A leucine, flanked by a threonine, a second leucine and a proline, lay beneath the aromatic side chains of a nanobody modelled against the large ribosomal subunit protein uL24. The site consisted mostly of strands, with loops at its margins. All structures and outcomes described here were computed, and none has been tested at the bench.

The target sequence was: MRLKKNDNVLVIAGKDKGKTGKVRYAFPRTDRVLVEGVNMIKRHSRARGQAKQAGIIEREAPLHVSNLMLLCSKCNKPARIGSRELADGKSVRYCKSCNEVID

The starting nanobody sequence was: QVQLVESGGGLVQPGGSLRLSCAASGFNIGDYYMNWVRQPPGKGLEWVSGIFVSTNFKTYADSVEGRFTIIRDNDKKMVYLQMTSLKTEDTAVYYCARYDIRRGSNKYDHEGQGTQVTVSS

Predicted complex (target, then binder):
């Protein structure tokens, strides 16, 4: 999985197509991410302890990365992510459209 | 001060065409993801099309792809929506909206007042 926390992304498929958001969390094992304000679901919530907040709460649900494209801050468009090795053997991500490192 | 002003709406028969205009002022549209959204009668907002103005990268909802074209004119600070093959389902108030992609928000930070499109025979 090439998306990371704090990447900006565009939703390219599904009910939220056209929306953008920041990755809040990444789940590498399942190739899913939480995107701020995207793939919102309603959950039933019980009041707990002293809190009086009960009813339906909206929160992000994990979204598969196949629905997303990176928004590159360098070329300001949706782009595919590549991987390359630096001279010290360290791997970095780059924008395939403008060839700039995005890490 | 940021302003977005839509125009070009009207009454048109099914199969007809219209071109909506969005006049932008108070900011450089080249820095933004500019969008058209619409609100059909009695329903919520529906995203229609967007353009990353700096790169001319265009996005379309499935329901309008092949029929609508989003167009930039940086010199005139305009974004257009060329609509063809209009259907009664396209009846809505159309809004021009600005997204700040660098903030990573899913909310538009500015919208115009809207222009009415009515597709009826």
């Amino acid at each position: 999985m090439r998306l990371k926390k704090n990447d900006n992304v565009l939703v390219i498929a599904g009910k939220d197509k056209g929306k953008t958001g920041k990755v809040r969390y990444a789940f590498p094992r399942t190739d899913r991410v939480l995107v701020e304000g995207v793939n919102m679901i309603k959950r039933h919530s019980r009041a707990r302890g002293q809190a009086k907040q009960a009813g339906i709460i909206e929160r992000e649900a994990p979204l598969h990365v196949s629905n997303l494209m990176l928004l590159c801050s360098k070329c300001n468009k949706p782009a595919r992510i590549g991987s390359r090795e630096l001279a010290d053997g360290k791997s970095v991500r780059y924008c395939k459209s403008c060839n700039e490192v995005i890490d | 001060q940021v302003q977005l002003v839509e125009s070009g709406g009207g009454l048109v028969q099914p199969g007809g065409s219209l071109r909506l205009s969005c006049a932008a002022s108070g900011f450089n549209i080249g820095d933004y993801y500019m969008n058209w959204v619409r609100q059909p009668p009695g329903k919520g907002l529906e995203w229609v099309s967007g353009i990353f103005v700096s790169t001319n990268f265009k996005t379309y909802a499935d329901s309008v792809e092949g029929r609508f074209t989003i167009i930039r004119d940086n010199d005139k600070k305009m974004v257009y929506l060329q609509m063809t093959s209009l259907k009664t389902e396209d009846t809505a108030v159309y809004y021009c909206a600005r997204y700040d992609i660098r903030r990573g928000s899913n909310k538009y930070d500015h919208e115009g007042q809207g222009t009415q499109v009515t597709v009826s025979s």

Residues are numbered sequentially along each chain, without an antibody numbering scheme. At the outset, binder Y33 and F52 shared the leucine, target L10, while binder T55 and F57 rested on target K77 and P78, respectively. Binder W47, Y60 and D62 gathered around target K17, and the backbone of binder S105 hydrogen-bonded to target T20. Each mutant was built from and compared with the parent, the best design up to that point.

The first mutant combined F to Y at position 52, R to K at position 103 and N to D at position 106. F52 had nestled against target L10, L71 and P78, R103 had grazed target K22, and N106 had brushed target T20, E36 and G37. In summary, the prediction was a large setback. No reliable binding arrangement emerged. A hydroxyl among nonpolar residues or a negative charge near target E36 could have been responsible.

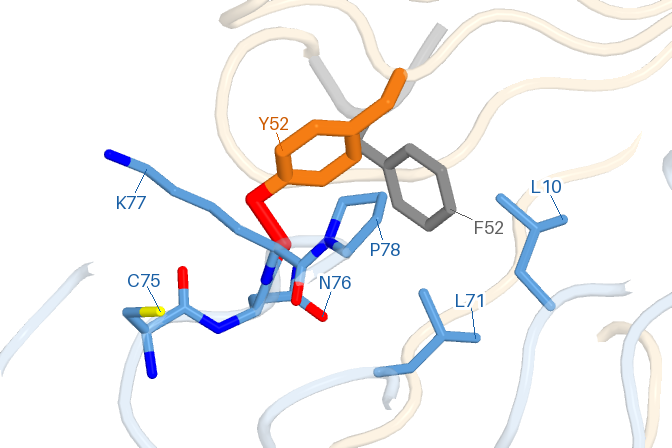
F to Y at position 52, with the old side chain in gray, the new one in orange, and target residues including L10, L71 and P78 in blue. Only one of the repeated predictions is pictured each time, with dashes for its possible hydrogen bonds; only those that persist from model to model count as bonds in the text.

The next mutant carried G to L at position 104, S to P at position 105 and N to Q at position 106. G104 had lightly touched target N8, G21, K22 and E36, S105 had bonded to target T20, and N106 had made only glancing contacts. These substitutions seemed to diminish predicted affinity. P105 kept the backbone bond and Q106 gained a hydrogen bond to the backbone of target E36, but L104 found no steady partner. Replacing a flexible glycine while adding a proline beside it may have strained the loop.

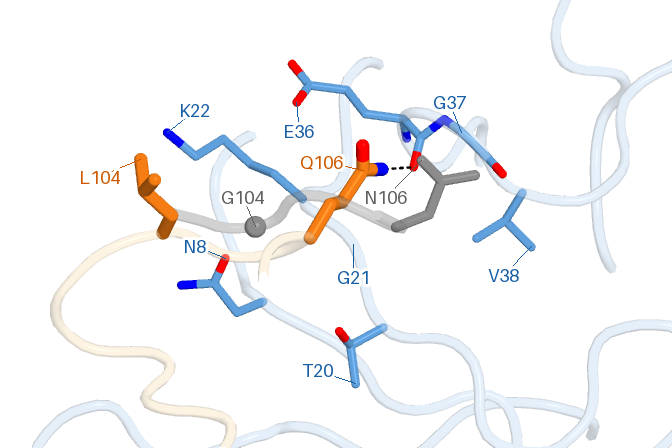
N to Q at position 106 and G to L at position 104, near target N8, T20 and E36.

Y to M at position 33 replaced a ring that lay on target L10 and T20 and hydrogen-bonded to the backbone of target G18. With this substitution, affinity was expected to decrease. Methionine only skimmed G18, and the hydrogen bond from binder S105 to target T20 gave way to one from binder N106. Tyrosine probably suited this spot because it offered both a flat surface and a hydroxyl.

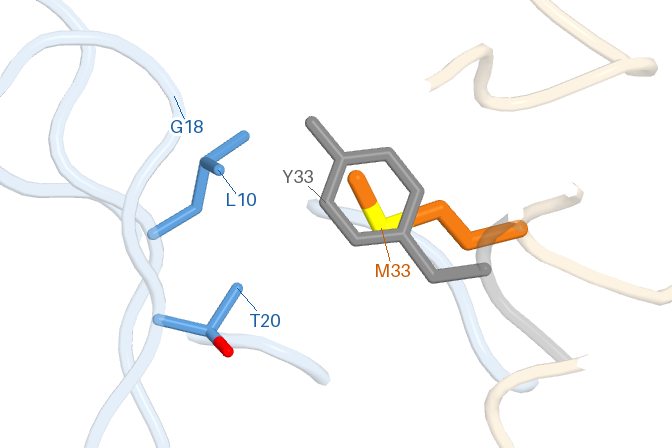
Y to M at position 33, beside target L10, G18 and T20.

S to N at position 54 altered a residue that just reached target C75 and N76. The predicted result was a neutral change, and the parent was retained. Asparagine made no lasting contact, suggesting that neither small polar side chain contributed much at this edge.

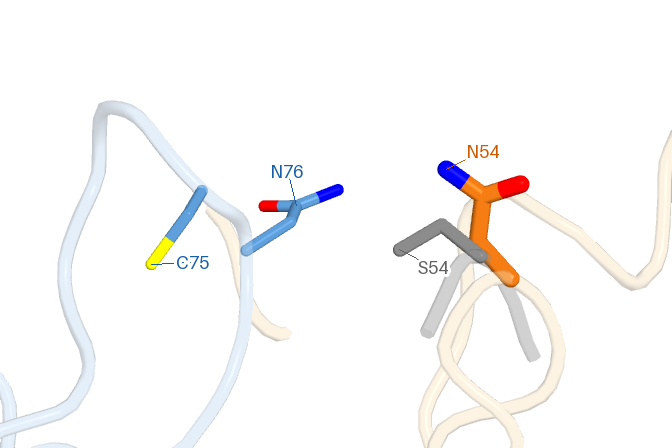
S to N at position 54, with target C75 and N76.

R to Q at position 102 exchanged an arginine in slight contact with target N8, S73 and N76. The substitution appeared to enhance modelled affinity, and this mutant became the parent. Glutamine hydrogen-bonded to target N76 and to the backbone of target S73. Its shorter side chain, whose amide can both donate and accept hydrogen bonds, probably matched these neutral polar groups better.

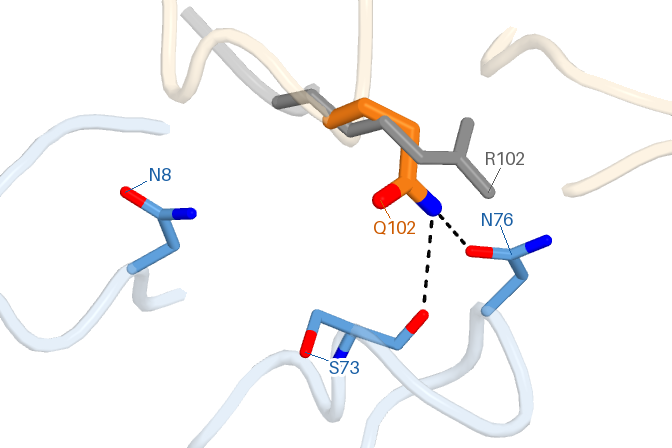
R to Q at position 102, among target N8, S73 and N76.

F to W at position 57 enlarged a ring that had rested only on target P78. Affinity was predicted to increase, and the tryptophan was carried forward. It covered target L10, K77 and P78, and the backbone hydrogen bond between binder Y60 and target K17, present at the start, reappeared. The broader indole likely spanned more of the nonpolar patch, including the hydrocarbon stem of the lysine.

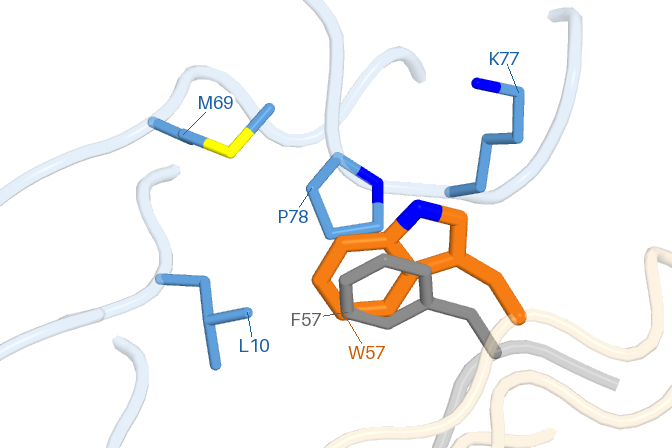
F to W at position 57, against target L10, M69, K77 and P78.

Another mutant joined W to Y at position 57, R to Y at position 103 and N to Q at position 106. In the parent, W57 covered target L10, K77 and P78, R103 grazed target K22, and N106 leaned on target E36 and G37. The computed verdict was a severe setback. Y57 kept only P78, Q106 kept only G37, Y103 had no stable contact, and binder Q102 lost its bond to target N76. The smaller ring at position 57 plausibly explained part of the loss.

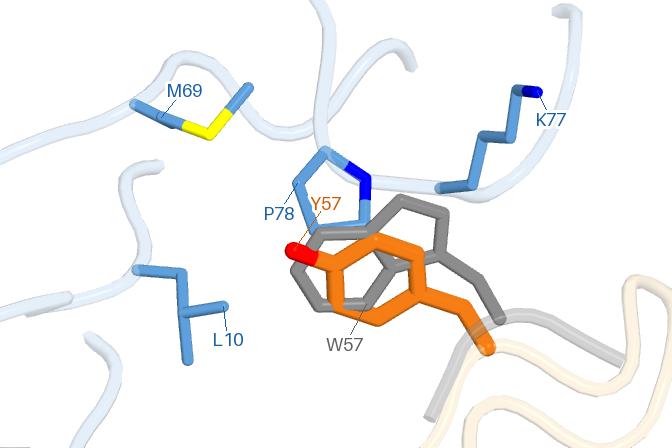
W to Y at position 57, with target L10, M69, K77 and P78.

S to N at position 54 was then paired with T to G at position 55 and G to Y at position 104. S54 had brushed target C75 and N76, T55 had pressed on target K77, and G104 had skimmed target N8, G21 and K22. The combination seemed to diminish predicted affinity sharply. The nanobody could not be placed with confidence. Since the substitution at position 54 had been neutral alone, the missing threonine or the bulky tyrosine was the likelier cause.

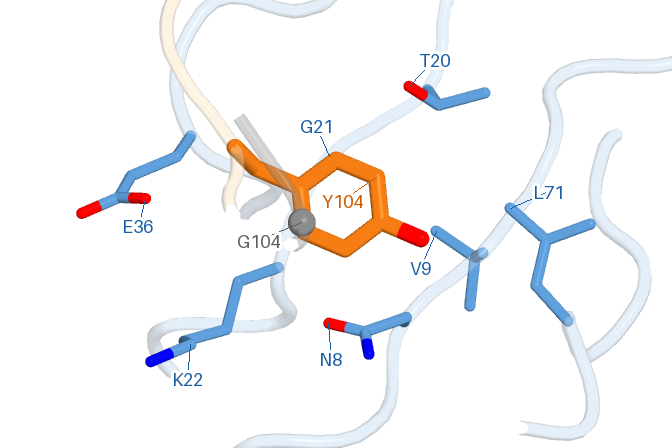
G to Y at position 104, near target N8, T20, G21 and K22.

N to D at position 106, now made alone, changed an amide lying against target E36 and G37. With this substitution, affinity was expected to fall steeply. No dependable complex was obtained. Aspartate has nearly the shape of asparagine, so the likely trouble was chemical: it brought a negative charge toward target E36 and gave up a hydrogen bond donor.

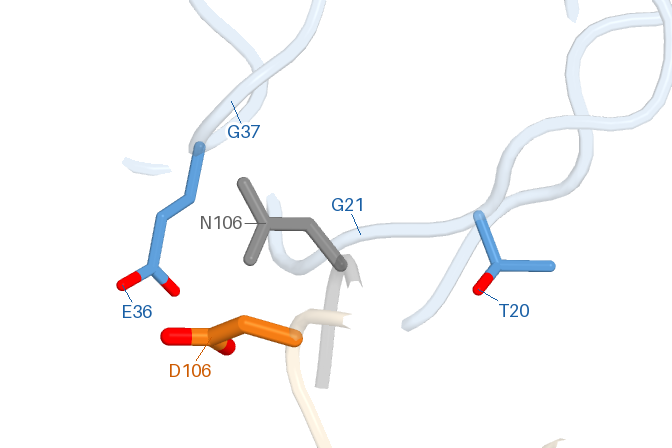
N to D at position 106, overlaid on the parent's pose beside target T20, E36 and G37.

The following mutant brought together Y to S at position 33, F to V at position 52 and I to H at position 101. Y33 had engaged target L10, G18 and T20, F52 had sat on target L10, L71, K77 and P78, and I101 had grazed target N8 and N76. The prediction amounted to a major setback. The binding geometry became uncertain. Removing two aromatic rings probably hollowed out the packing around L10, although the histidine's share was unknown.

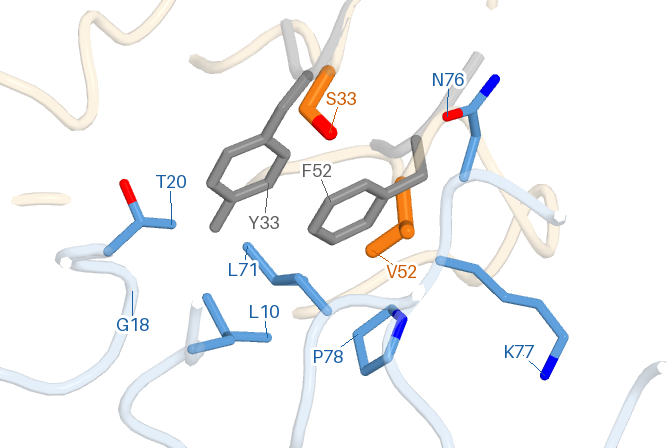
F to V at position 52 and Y to S at position 33, overlaid on the parent's pose near target L10, T20 and L71.

Y to H at position 32 came with T to V at position 55 and G to L at position 104. Y32 had lacked a steady partner, T55 had touched target K77, and G104 had lain lightly by target N8, G21 and K22. Together they appeared to weaken modelled affinity greatly. V55 still met K77, L104 reached N8, and binder N106 gained a bond to the backbone of target G37, while binder W57 slipped off K77. These contacts did not explain so large a drop.

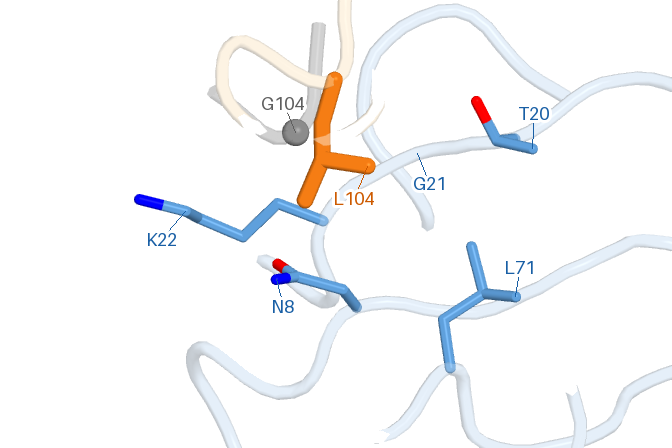
G to L at position 104, with target N8, T20, G21 and L71.

Next came Y to Q at position 99, Q to S at position 102 and G to P at position 104. Y99 had rested on target T20, Q102 had bonded to target N76, and G104 had skimmed target N8, G21 and K22. Affinity was predicted to rise, and all three substitutions passed into the parent. Q99 hydrogen-bonded to T20, and P104 settled against target N8, T20, G21 and L71. Binder W57 also reached target M69, while binder N106 met target K19 and paired backbone to backbone with T20. S102 lost the bond to N76, so the gain probably arose at the other two positions, perhaps with proline holding the loop in a fitting shape.

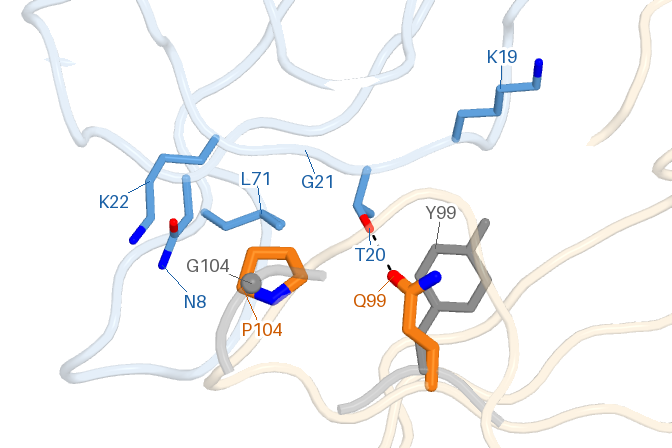
G to P at position 104 and Y to Q at position 99, near target N8, T20, G21 and L71.

W to F at position 57 was tried with P to I at position 104 and S to P at position 105. W57 had spanned target L10, M69, K77 and P78, P104 had fitted against target N8, T20, G21 and L71, and the S105 backbone had bonded to T20. The computed outcome was a large setback. F57 retained only P78, I104 had no consistent contact, and P105 lay on G21 without the bond. Binder N106 gained contacts with T20, but these apparently could not offset the packing lost in two regions.

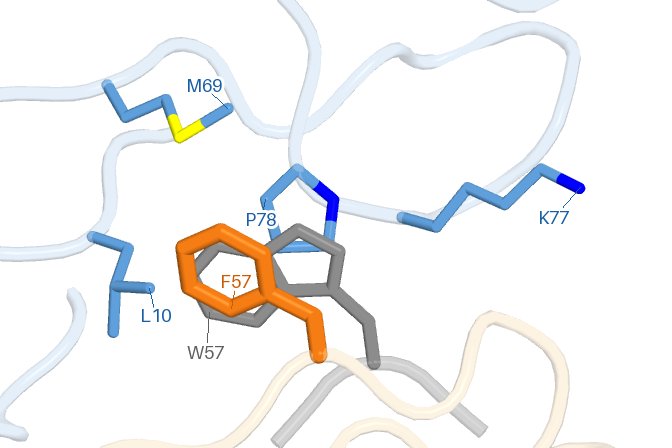
W to F at position 57, beside target L10, M69, K77 and P78.

Q to D at position 99, P to H at position 104 and S to N at position 105 replaced three neighbours of target T20. Q99 and S105 had hydrogen-bonded to it, and P104 had lain against it. The set seemed to reduce predicted affinity drastically. No trustworthy placement was found. A partly buried charge or a loosened loop might have contributed.

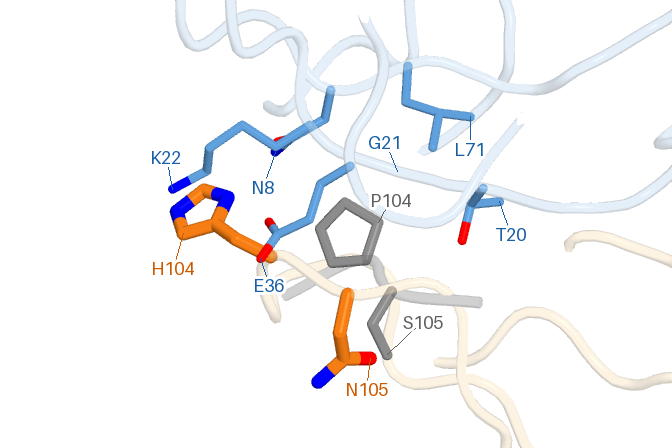
P to H at position 104 and S to N at position 105, overlaid on the parent's pose by target N8, T20 and G21.

A further mutant held T to V at position 55, Q to Y at position 99 and N to G at position 106. T55 had touched target K77, Q99 had bonded to target T20, and N106 had bonded to the backbones of target T20 and G37. Here affinity was expected to decrease greatly. V55 kept its contact and Y99 hydrogen-bonded to target N8, but G106 made only faint contacts. Binder P104 withdrew from target T20 and L71, and binder W57 from K77. A more flexible loop, or crowding by the tyrosine, may have disturbed the fit.

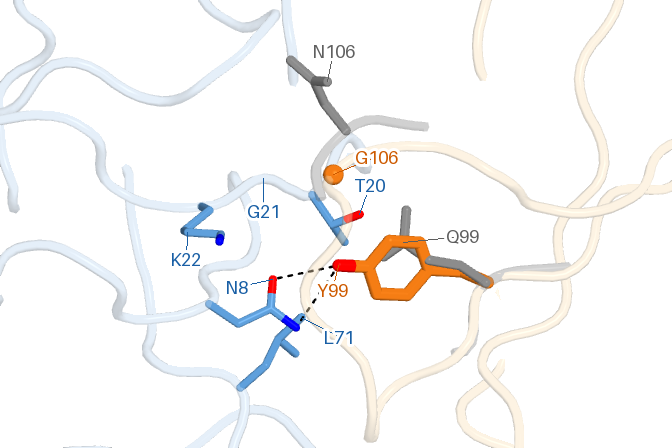
N to G at position 106 and Q to Y at position 99, with the parent overlaid on the mutant's pose near target N8, T20 and G21.

F to W at position 52 accompanied I to V at position 101 and P to S at position 104. F52 had occupied the patch around target L10 and L71, I101 had leaned on target N76, and P104 had contacted target N8, T20, G21 and L71. In sum, the prediction was a heavy setback. The complex was too uncertain to interpret. Tryptophan may have been too large for this position, and serine lacked the rigidity of proline.

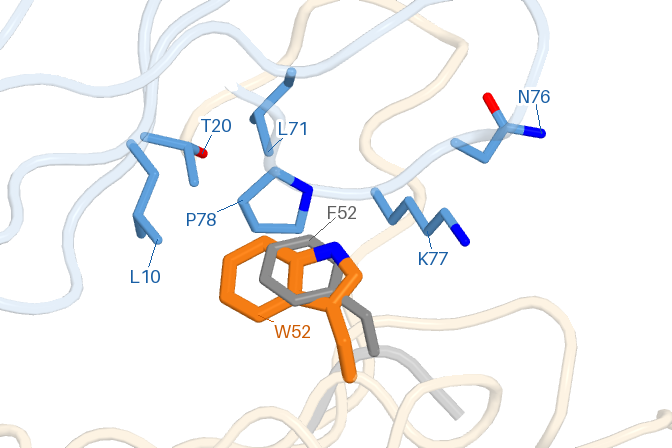
F to W at position 52, among target L10, L71, K77 and P78.

Q to N at position 99 was combined with S to Q at position 102 and N to S at position 106. Q99 had bonded to target T20, S102 had scarcely reached target N8, and N106 had engaged target K19, T20 and G37. The substitutions seemed to enhance predicted affinity, and this mutant became the parent. N99 and S106 preserved the hydrogen bonds of their predecessors. Q102 bonded to target N76 and the backbone of target S73, and its own backbone bonded to N8. Glutamine was a plausible source of the gain, given its earlier effect, though it was not isolated here.

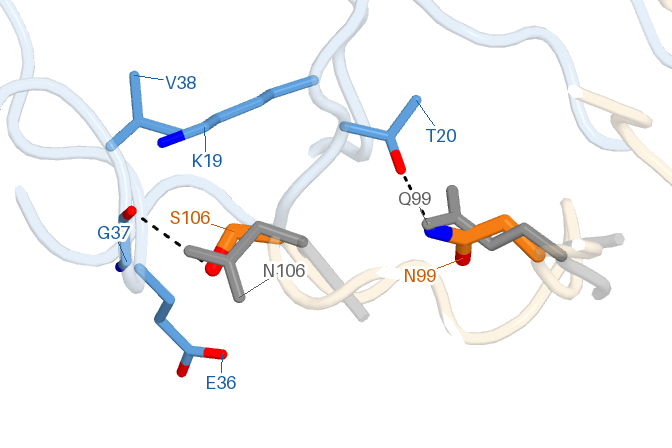
N to S at position 106 and Q to N at position 99, beside target K19, T20 and G37.

Y to H at position 32 was made alongside P to L at position 104 and S to Q at position 106. Y32 had no regular contact, P104 lay on target N8, T20, G21 and L71, and S106 bonded to target T20 and G37. With these substitutions, affinity was predicted to drop sharply. L104 kept only N8, and Q106 touched target K19 and G37 without either bond. Binder N99 lost its bond to T20, and binder Q102 its bond to N8, suggesting that the longer side chains had displaced the loop.

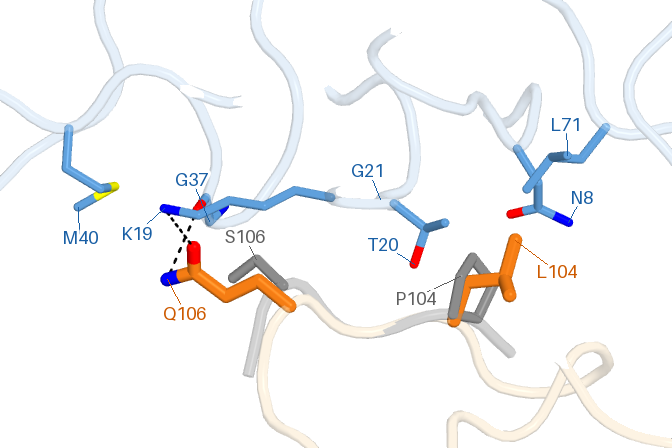
S to Q at position 106 and P to L at position 104, near target N8, K19, T20 and G37.

The best design overall carried F to W at position 57, Y to N at position 99, R to Q at position 102, G to P at position 104 and N to S at position 106. It was predicted to bind far better than the starting nanobody, with a confidently modelled interface.

Its sequence was: QVQLVESGGGLVQPGGSLRLSCAASGFNIGDYYMNWVRQPPGKGLEWVSGIFVSTNWKTYADSVEGRFTIIRDNDKKMVYLQMTSLKTEDTAVYYCARNDIQRPSSKYDHEGQGTQVTVSS

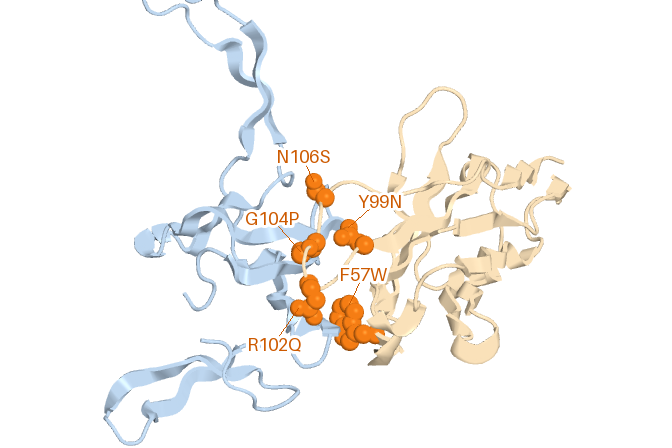
The whole final complex, with the target in pale blue, the binder in pale orange and the side chains that differ from the start as orange spheres.

Against this target, the predictions favored aromatic coverage of L10 and its neighbours. On the binder, that meant tyrosine at position 33, which also bonded to target G18, phenylalanine at position 52, and tryptophan at position 57, stretching across target M69, K77 and P78. Binder T55 and I101 lined the edge. Binder W47, Y60 and D62 held target K17, the last through a salt bridge, but were never varied.

Around target T20, the predictions favored a compact binder loop with neutral hydrogen-bonding groups: an amide at position 99, proline at 104, serine at 105, and serine or asparagine at 106, with glutamine at 102 reaching target S73 and N76. They most directly disfavored aspartate at position 106, near target E36, and methionine in place of binder Y33. Bulky residues at position 104, proline at 105, glutamine at 106 and replacements for binder F52 also appeared only in poorer mutants, but always with other substitutions, so those warnings were less certain.